User: This nanobody is designed against a LuxR C-terminal-related transcriptional regulator from Betaproteobacteria. How does it sit?

Target: MATRLATLSDREREVLDRILEGKPTRQIADELRISVKTVEFHRARIREKLAVASLAQLFRLFIPAVSDA

Starting nanobody: QVQLQESGGGLVQAGGSLRLSCTVSGRIYLISSTGWFRQAAGKGREFVAAMLWIGGRTYHTDSVKGRFTISKDSAKNTMYLQMNSLKPEDTAVYYCAHSHTYSGPMPLESVNNWGQGTQVTVSS

A model of the two together, with the target as the first chain:
Amino acid sequence: MATRLATLSDREREVLDRILEGKPTRQIADELRISVKTVEFHRARIREKLAVASLAQLFRLFIPAVSDA
Amino acid sequence: QVQLQESGGGLVQAGGSLRLSCTVSGRIYLISSTGWFRQAAGKGREFVAAMLWIGGRTYHTDSVKGRFTISKDSAKNTMYLQMNSLKPEDTAVYYCAHSHTYSGPMPLESVNNWGQGTQVTVSS
């Protein structure tokens, strides 16, 4: 995963953070001052680069560990 | 650019405790890690502990497990290393480290930004 994360652009990381914050596409577009179509493009690139089937899979990968025991 | 500011080092007797702080400024991505390396005199930098900013998953090197606890205050963008039961072998310069990637133990080559270091000296 770390190697794949390194392939994301700064813009893709900005979009990814807002996805992880639960923001809808329109809000992401407004905050980044880009079109909804451009946000959808970035979402697809993020899935491709991270090799995930859905962005919901990202949430499951990063759910906090219960303990480090 | 991410900038790191460490504090909390000092001199302490064996068995004592210290808490190191690292304040991260700049853009912190949710999927990124901040942690600690240390460098004893005459040695290379070695990984101590790290925490993922999203979700708070932690990793510790074996020699500090159970004695050191890494934690965060997300409101202050600050990562802490609580060091208990300190031993003379823990004496080193401690460096805060930040990586833009997700990793378990943070490989030295994955570090994007370093702090200037803070001396921890544990006397017997």
């Amino acid at each position: 995963m770390a190697t794949r994360l390194a392939t994301l652009s700064d813009r893709e990381r900005e979009v990814l953070d807002r996805i992880l914050e639960g923001k809808p596409t329109r809000q992401i577009a407004d905050e980044l001052r880009i079109s909804v179509k451009t946000v959808e493009f970035h979402r697809a690139r993020i899935r491709e680069k991270l090799a995930v089937a859905s962005l919901a899979q990202l949430f499951r990968l990063f759910i906090p560990a219960v303990s480090d025991a | 650019q991410v900038q790191l500011q460490e504090s909390g080092g000092g001199l302490v007797q064996a068995g004592g405790s210290l808490r190191l702080s690292c304040t991260v400024s700049g853009r912190i991505y949710l999927i990124s890690s901040t942690g600690w390396f240390r460098q004893a005199a005459g040695k290379g930098r070695e990984f101590v502990a790290a925490m993922l900013w999203i979700g708070g998953r932690t990793y510790h090197t074996d020699s500090v497990k159970g004695r050191f606890t890494i934690s965060k205050d997300s409101a202050k963008n600050t990562m802490y290393l609580q060091m208990n039961s300190l031993k003379p072998e823990d004496t080193a310069v401690y460096y805060c480290a930040h990586s833009h990637t997700y990793s378990g133990p943070m490989p030295l080559e994955s570090v994007n930004n370093w702090g200037q270091g803070t001396q921890v000296t544990v006397s017997s």

Advisor: All structures and binding changes here are computed, not measured. Numbering is sequential along each chain.

In the binder's CDR1, Arg27 forms a salt bridge with target Asp17, Tyr29 hydrogen-bonds to Asp10, Leu30 rests on Asp17, Leu20 and Glu21, and Ile31 meets Leu5, Leu16, Leu20 and Phe62. CDR2's Leu52 and Ile54 also touch target Phe62. In CDR3, His100 makes a backbone hydrogen bond with target Arg13, while Thr101 and Tyr102 lie against the target's N-terminal end. Each edit changes the binder, starting from the template, the best design so far.

User: Is Thr58Val worth pursuing for binding?

Advisor: Not for binding; the prediction is about unchanged. Neither residue holds a steady target contact from this CDR2 position, so the template stays.

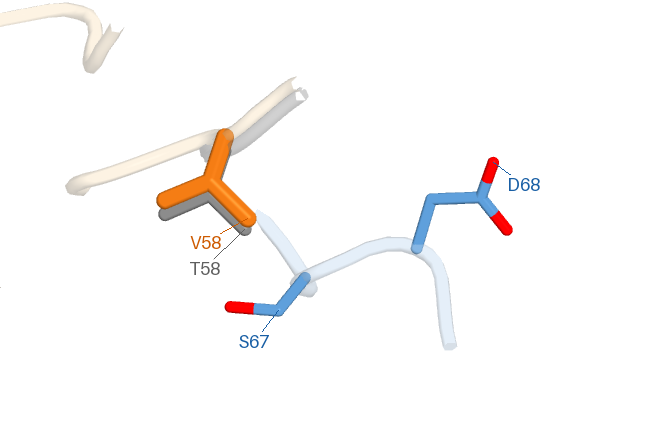
Thr58Val near target Ser67 and Asp68, with the old side chain gray, the new one orange and target residues blue. Only one of the repeated predictions is pictured each time, with dashes for its possible hydrogen bonds; only those that persist from model to model count as bonds in the text.

User: Would Leu30Lys + His100Arg bind weaker than the template, or stronger?

Advisor: Stronger, the prediction says, so this becomes the template. Lys30 keeps the backbone hydrogen bond to target Asp17 and adds a salt bridge with Glu21, while Arg100 keeps the backbone bond to Arg13. Binder Ile54 and Tyr102 lose their packing on Phe62. A positive charge plausibly suits that acidic patch, though the edits' shares can't be separated.

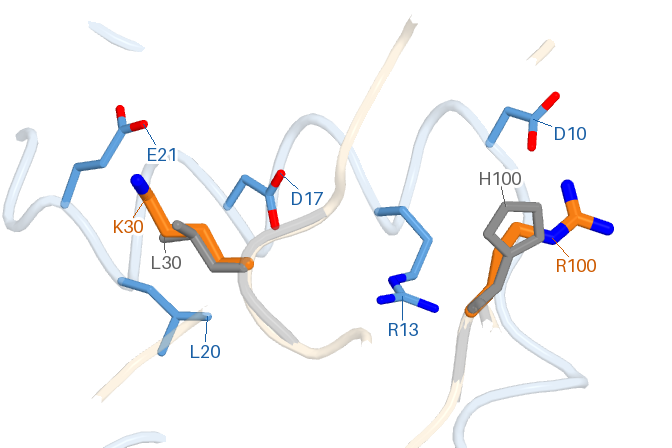
Leu30Lys + His100Arg with target Asp10, Arg13, Asp17, Leu20 and Glu21.

User: Sort Tyr29Thr + Leu52Val: stronger binder, weaker binder, or no change?

Advisor: A much weaker predicted binder, with no reliable pose. Tyr29 bonds to target Asp10 and lies on Arg13 and Asp17, a span threonine probably can't cover. Leu52, which only grazes Phe62, shortens too, so the blame is uncertain.

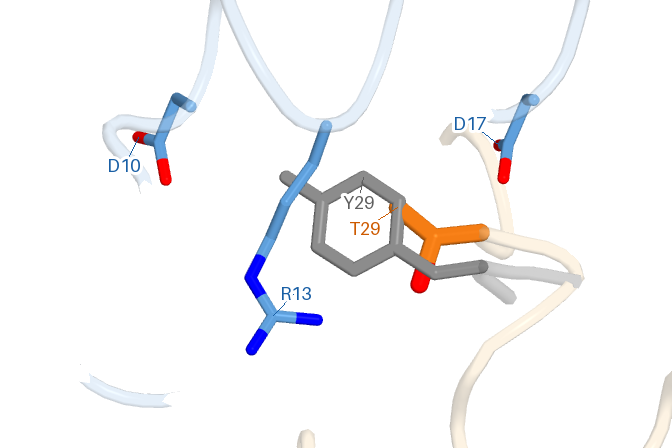
Tyr29Thr with target Asp10, Arg13 and Asp17.

User: Is Lys30Gly worth pursuing?

Advisor: No, it is predicted to bind worse. Glycine keeps the backbone bond to target Asp17 but loses the Glu21 salt bridge and the packing on both acids. That suggests the lysine side chain itself contributes.

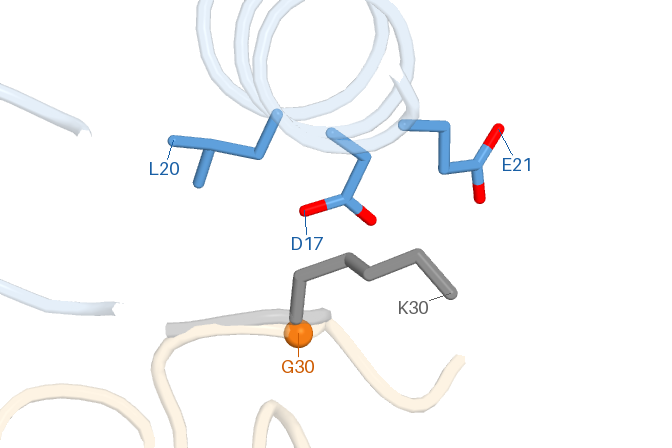
Lys30Gly with target Asp17, Leu20 and Glu21.

User: Would Tyr29Asp be weaker or stronger?

Advisor: Far weaker in the model, which finds no dependable placement. The ring that covers target Arg13 and Asp17 is gone, and a negative charge near Asp10 and Asp17 probably adds repulsion.

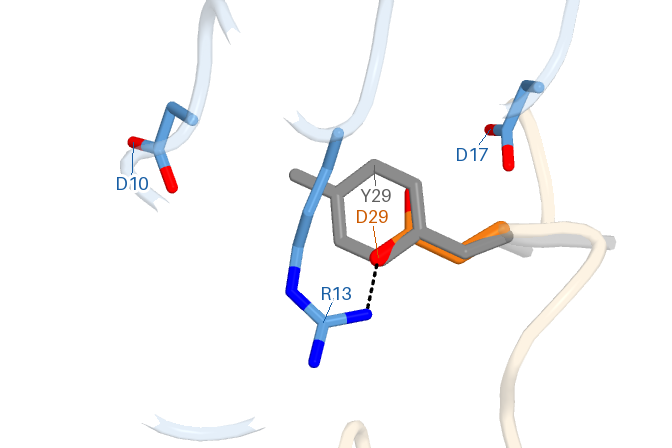
Tyr29Asp with target Asp10, Arg13 and Asp17.

User: Which bin for Arg57Asn + Thr101Ala?

Advisor: Weaker binder, by a large predicted margin, and the pose becomes uncertain. Arg57 has no steady contact in the template, whereas Thr101 packs against target Ala2, Leu5 and Ala6. Trimming it to alanine may cost that fit, but neither edit is isolated.

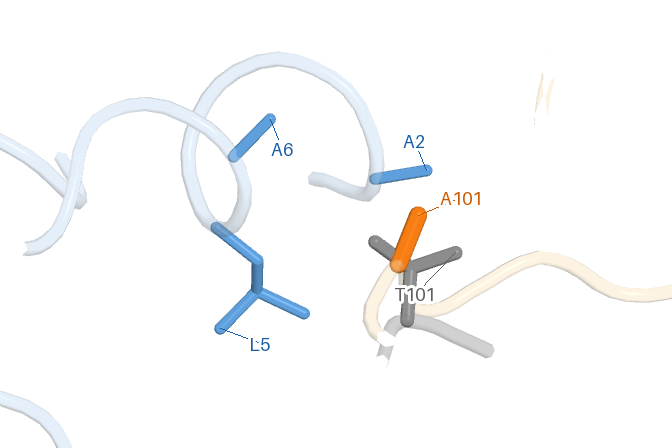
Thr101Ala with target Ala2, Leu5 and Ala6.

User: Does Tyr102Trp merit pursuing?

Advisor: Yes, it is predicted to bind better and becomes the template. Either ring only brushes target Ala2 and Leu5, so direct contacts don't explain the gain. Binder Arg100 now forms a salt bridge with Asp10, though it also nears the like-charged Arg13. The larger ring may act indirectly, by adjusting CDR3.

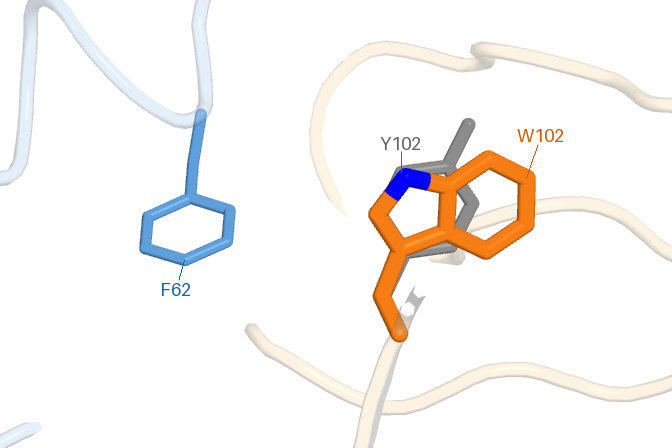
Tyr102Trp with target Phe62.

User: Weaker or stronger with Tyr29Phe + Ile31Lys?

Advisor: Much weaker, as modelled, with no trustworthy pose. Phenylalanine lacks the hydroxyl for bonding to target Asp10, and lysine brings a charge to where Ile31 nestles among Leu5, Leu20 and Phe62. Either could be costly.

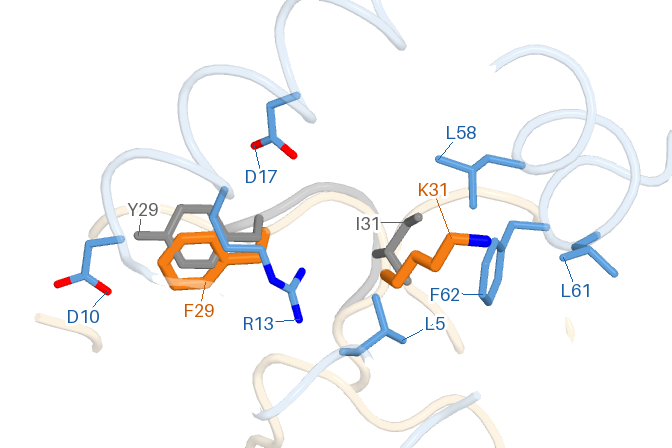
Tyr29Phe + Ile31Lys laid onto the earlier design's pose, with target Leu5, Asp10, Arg13, Asp17 and Phe62.

User: How would you sort Ile28Leu + Arg100Tyr?

Advisor: As a weaker predicted binder. CDR1 position 28 skims target Asp17 either way. Tyr100 keeps the backbone bond to Arg13 but gives up the Asp10 salt bridge, and binder Tyr29 stops packing on Asp17. Those losses, with no new contact to offset them, may explain the drop.

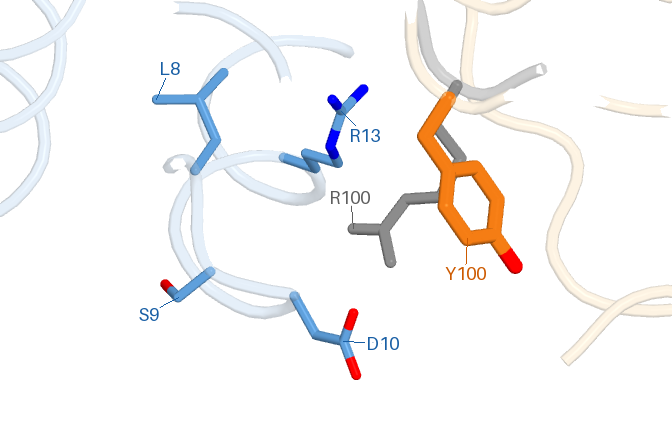
Arg100Tyr with target Leu8, Ser9, Asp10 and Arg13.

User: Is Arg57Lys + Arg100Leu worth pursuing?

Advisor: Yes, predicted binding improves, making this the template. Where Arg57 hardly reaches target Leu61, Lys57 hydrogen-bonds to its backbone and packs on Phe62 and Pro64. Leu100 keeps the backbone bond to Arg13 and packs against it without a competing positive charge. Binder Leu52 also settles onto Phe62. These gains seem to outweigh losing the Asp10 salt bridge and Tyr29's bond to Asp10, though neither edit can be credited alone.

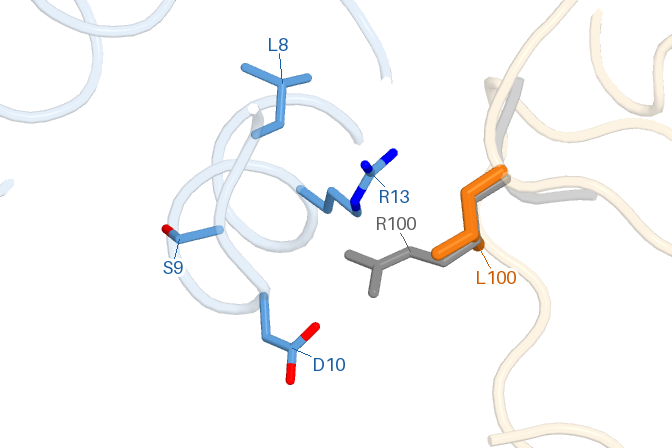
Arg100Leu with target Leu8, Ser9, Asp10 and Arg13.

User: Would Gly55Met + Gly56Met weaken binding or strengthen it?

Advisor: Weaken it greatly, by the prediction. Met55 packs on target Phe62 and Pro64, which glycine only grazes, and position 56 stays out of steady contact. The contacts don't explain the loss; perhaps CDR2 needs glycine's backbone freedom to turn.

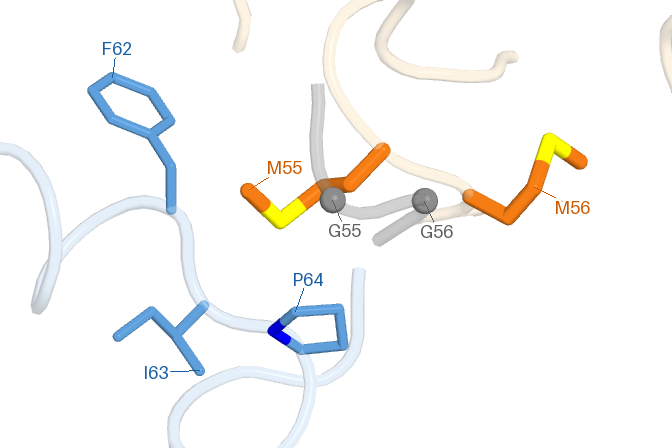
Gly55Met + Gly56Met with target Phe62, Ile63 and Pro64.

User: Which bin does Leu52Gln + Lys57Asn fall into?

Advisor: Much weaker predicted binder, without a settled pose. Glutamine puts a polar group where Leu52 meets target Phe62, and asparagine is probably too short for Lys57's reach to Leu61 and Pro64.

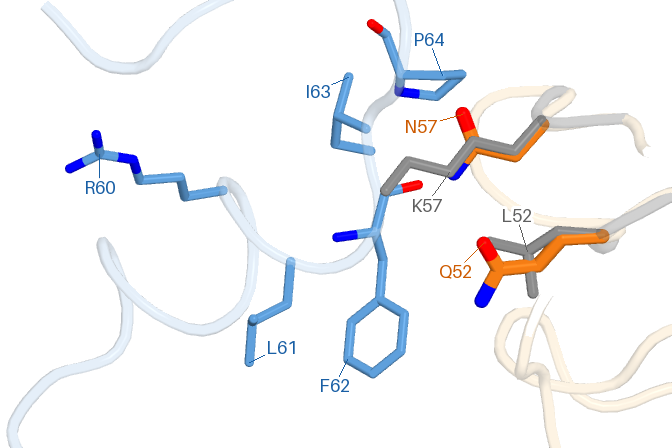
Leu52Gln + Lys57Asn laid onto the earlier design's pose, with target Leu61, Phe62 and Pro64.

User: Is Ile31Arg + Leu100Thr one to pursue?

Advisor: No, it is expected to bind far worse, and no reliable pose emerges. Arginine would crowd a charge into Ile31's hydrophobic site among target Leu5, Leu16, Leu20 and Phe62. Threonine also offers less than Leu100 to lay against Arg13, so both edits are suspect.

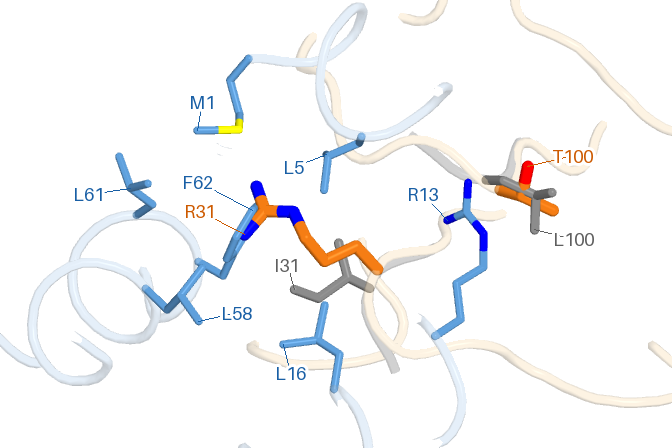
Ile31Arg + Leu100Thr laid onto the earlier design's pose, with target Leu5, Arg13, Leu16 and Phe62.

User: Would Tyr29His + Leu52Val come out weaker or stronger?

Advisor: Far weaker, the model predicts. His29 still rests on target Arg13 and Asp17, and even adds a hydrogen bond to Asp17. But Val52 loses Phe62, binder Lys57 loses its bond to Leu61, and Leu100 stops packing on Arg13. One new bond apparently can't offset that wider loosening.

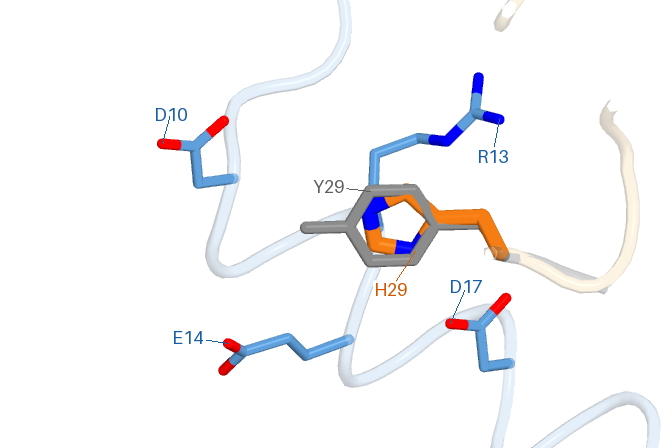
Tyr29His with target Asp10, Arg13, Glu14 and Asp17.

User: Where does Ile28Leu + Tyr29Asn belong?

Advisor: Among the much weaker predicted binders, with no clear placement. Ile28 only skims target Asp17, so the likelier cause is losing Tyr29's broad contact with Arg13 and Asp17, though the pairing leaves that open.

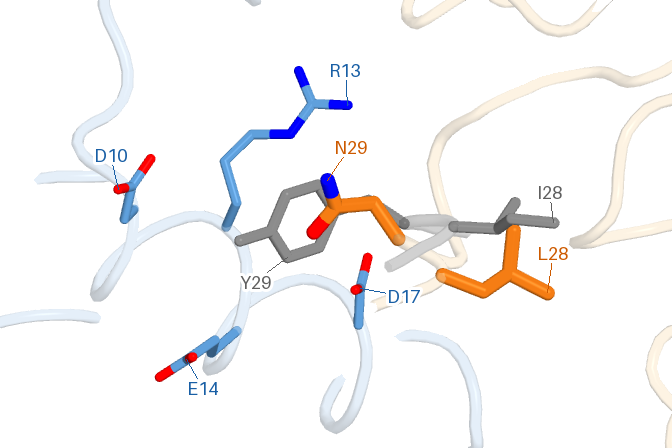
Ile28Leu + Tyr29Asn with target Asp10, Arg13, Glu14 and Asp17.

User: Is Ile54Arg worth pursuing?

Advisor: No, predicted binding is far worse, and the model can't place the binder reliably. Ile54 packs on target Leu20 and Ile63, a greasy surface that presumably accommodates a long, charged side chain poorly.

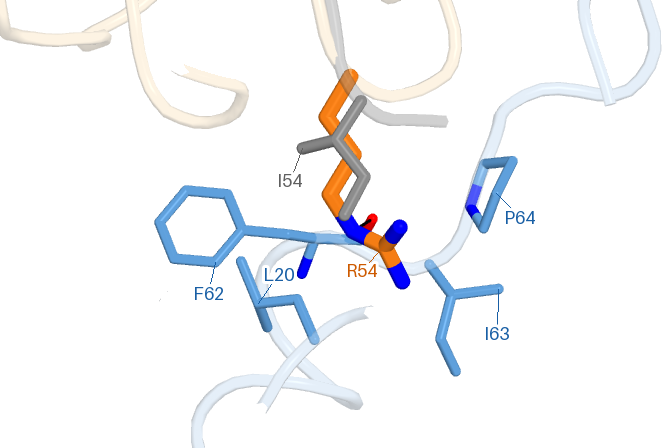
Ile54Arg with target Leu20, Phe62, Ile63 and Pro64.

User: Would Tyr29Phe alone bind weaker or stronger?

Advisor: Much weaker, as computed. Phe29 stays on target Arg13 but leaves Asp17, while binder Leu52, Lys57 and Leu100 lose their packing on Phe62, Pro64 and Arg13, respectively. The hydroxyl seems to matter, yet it has no steady hydrogen bond in this template, so the contacts only partly explain why.

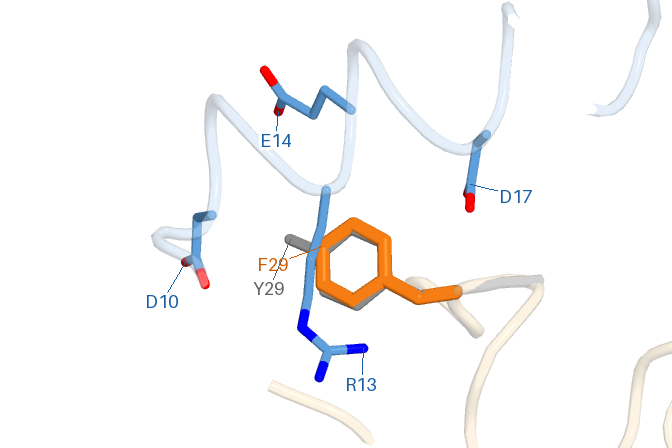
Tyr29Phe with target Asp10, Arg13, Glu14 and Asp17.

User: Which design is best overall, and what does this target want?

Advisor: The best carries Leu30Lys + Arg57Lys + His100Leu + Tyr102Trp. It is predicted to bind far better than the start, with a confidently modelled interface.

Final nanobody: QVQLQESGGGLVQAGGSLRLSCTVSGRIYKISSTGWFRQAAGKGREFVAAMLWIGGKTYHTDSVKGRFTISKDSAKNTMYLQMNSLKPEDTAVYYCAHSLTWSGPMPLESVNNWGQGTQVTVSS

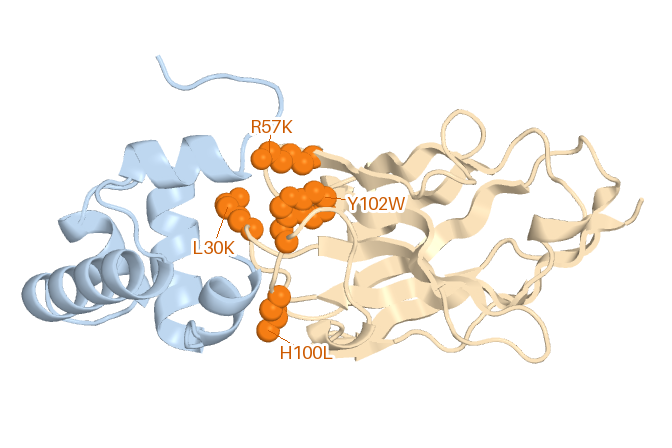
The whole final complex, with the target pale blue, the binder pale orange and side chains that differ from the start as orange spheres.

The predictions favor hydrophobic side chains at binder positions 31, 52 and 54, covering the target surface around Leu20, Phe62 and Ile63. On the neighboring charged surface, they favor Tyr29 across target Arg13 and Asp17, and Lys30 paired with Glu21. Binder Lys57 reaching Leu61 and Leu100 lying on Arg13 are favored as a pair. Thr101 covers the target's N-terminal end, and Trp102 seems to help indirectly.

They disfavor replacing Tyr29, even with phenylalanine, stripping the side chain from position 30, and putting a charge at 54. Charges at 31, smaller or polar residues at 52, asparagine at 57, alanine at 101 and bulk at Gly55 and Gly56 also look best avoided, although that evidence comes only from paired edits.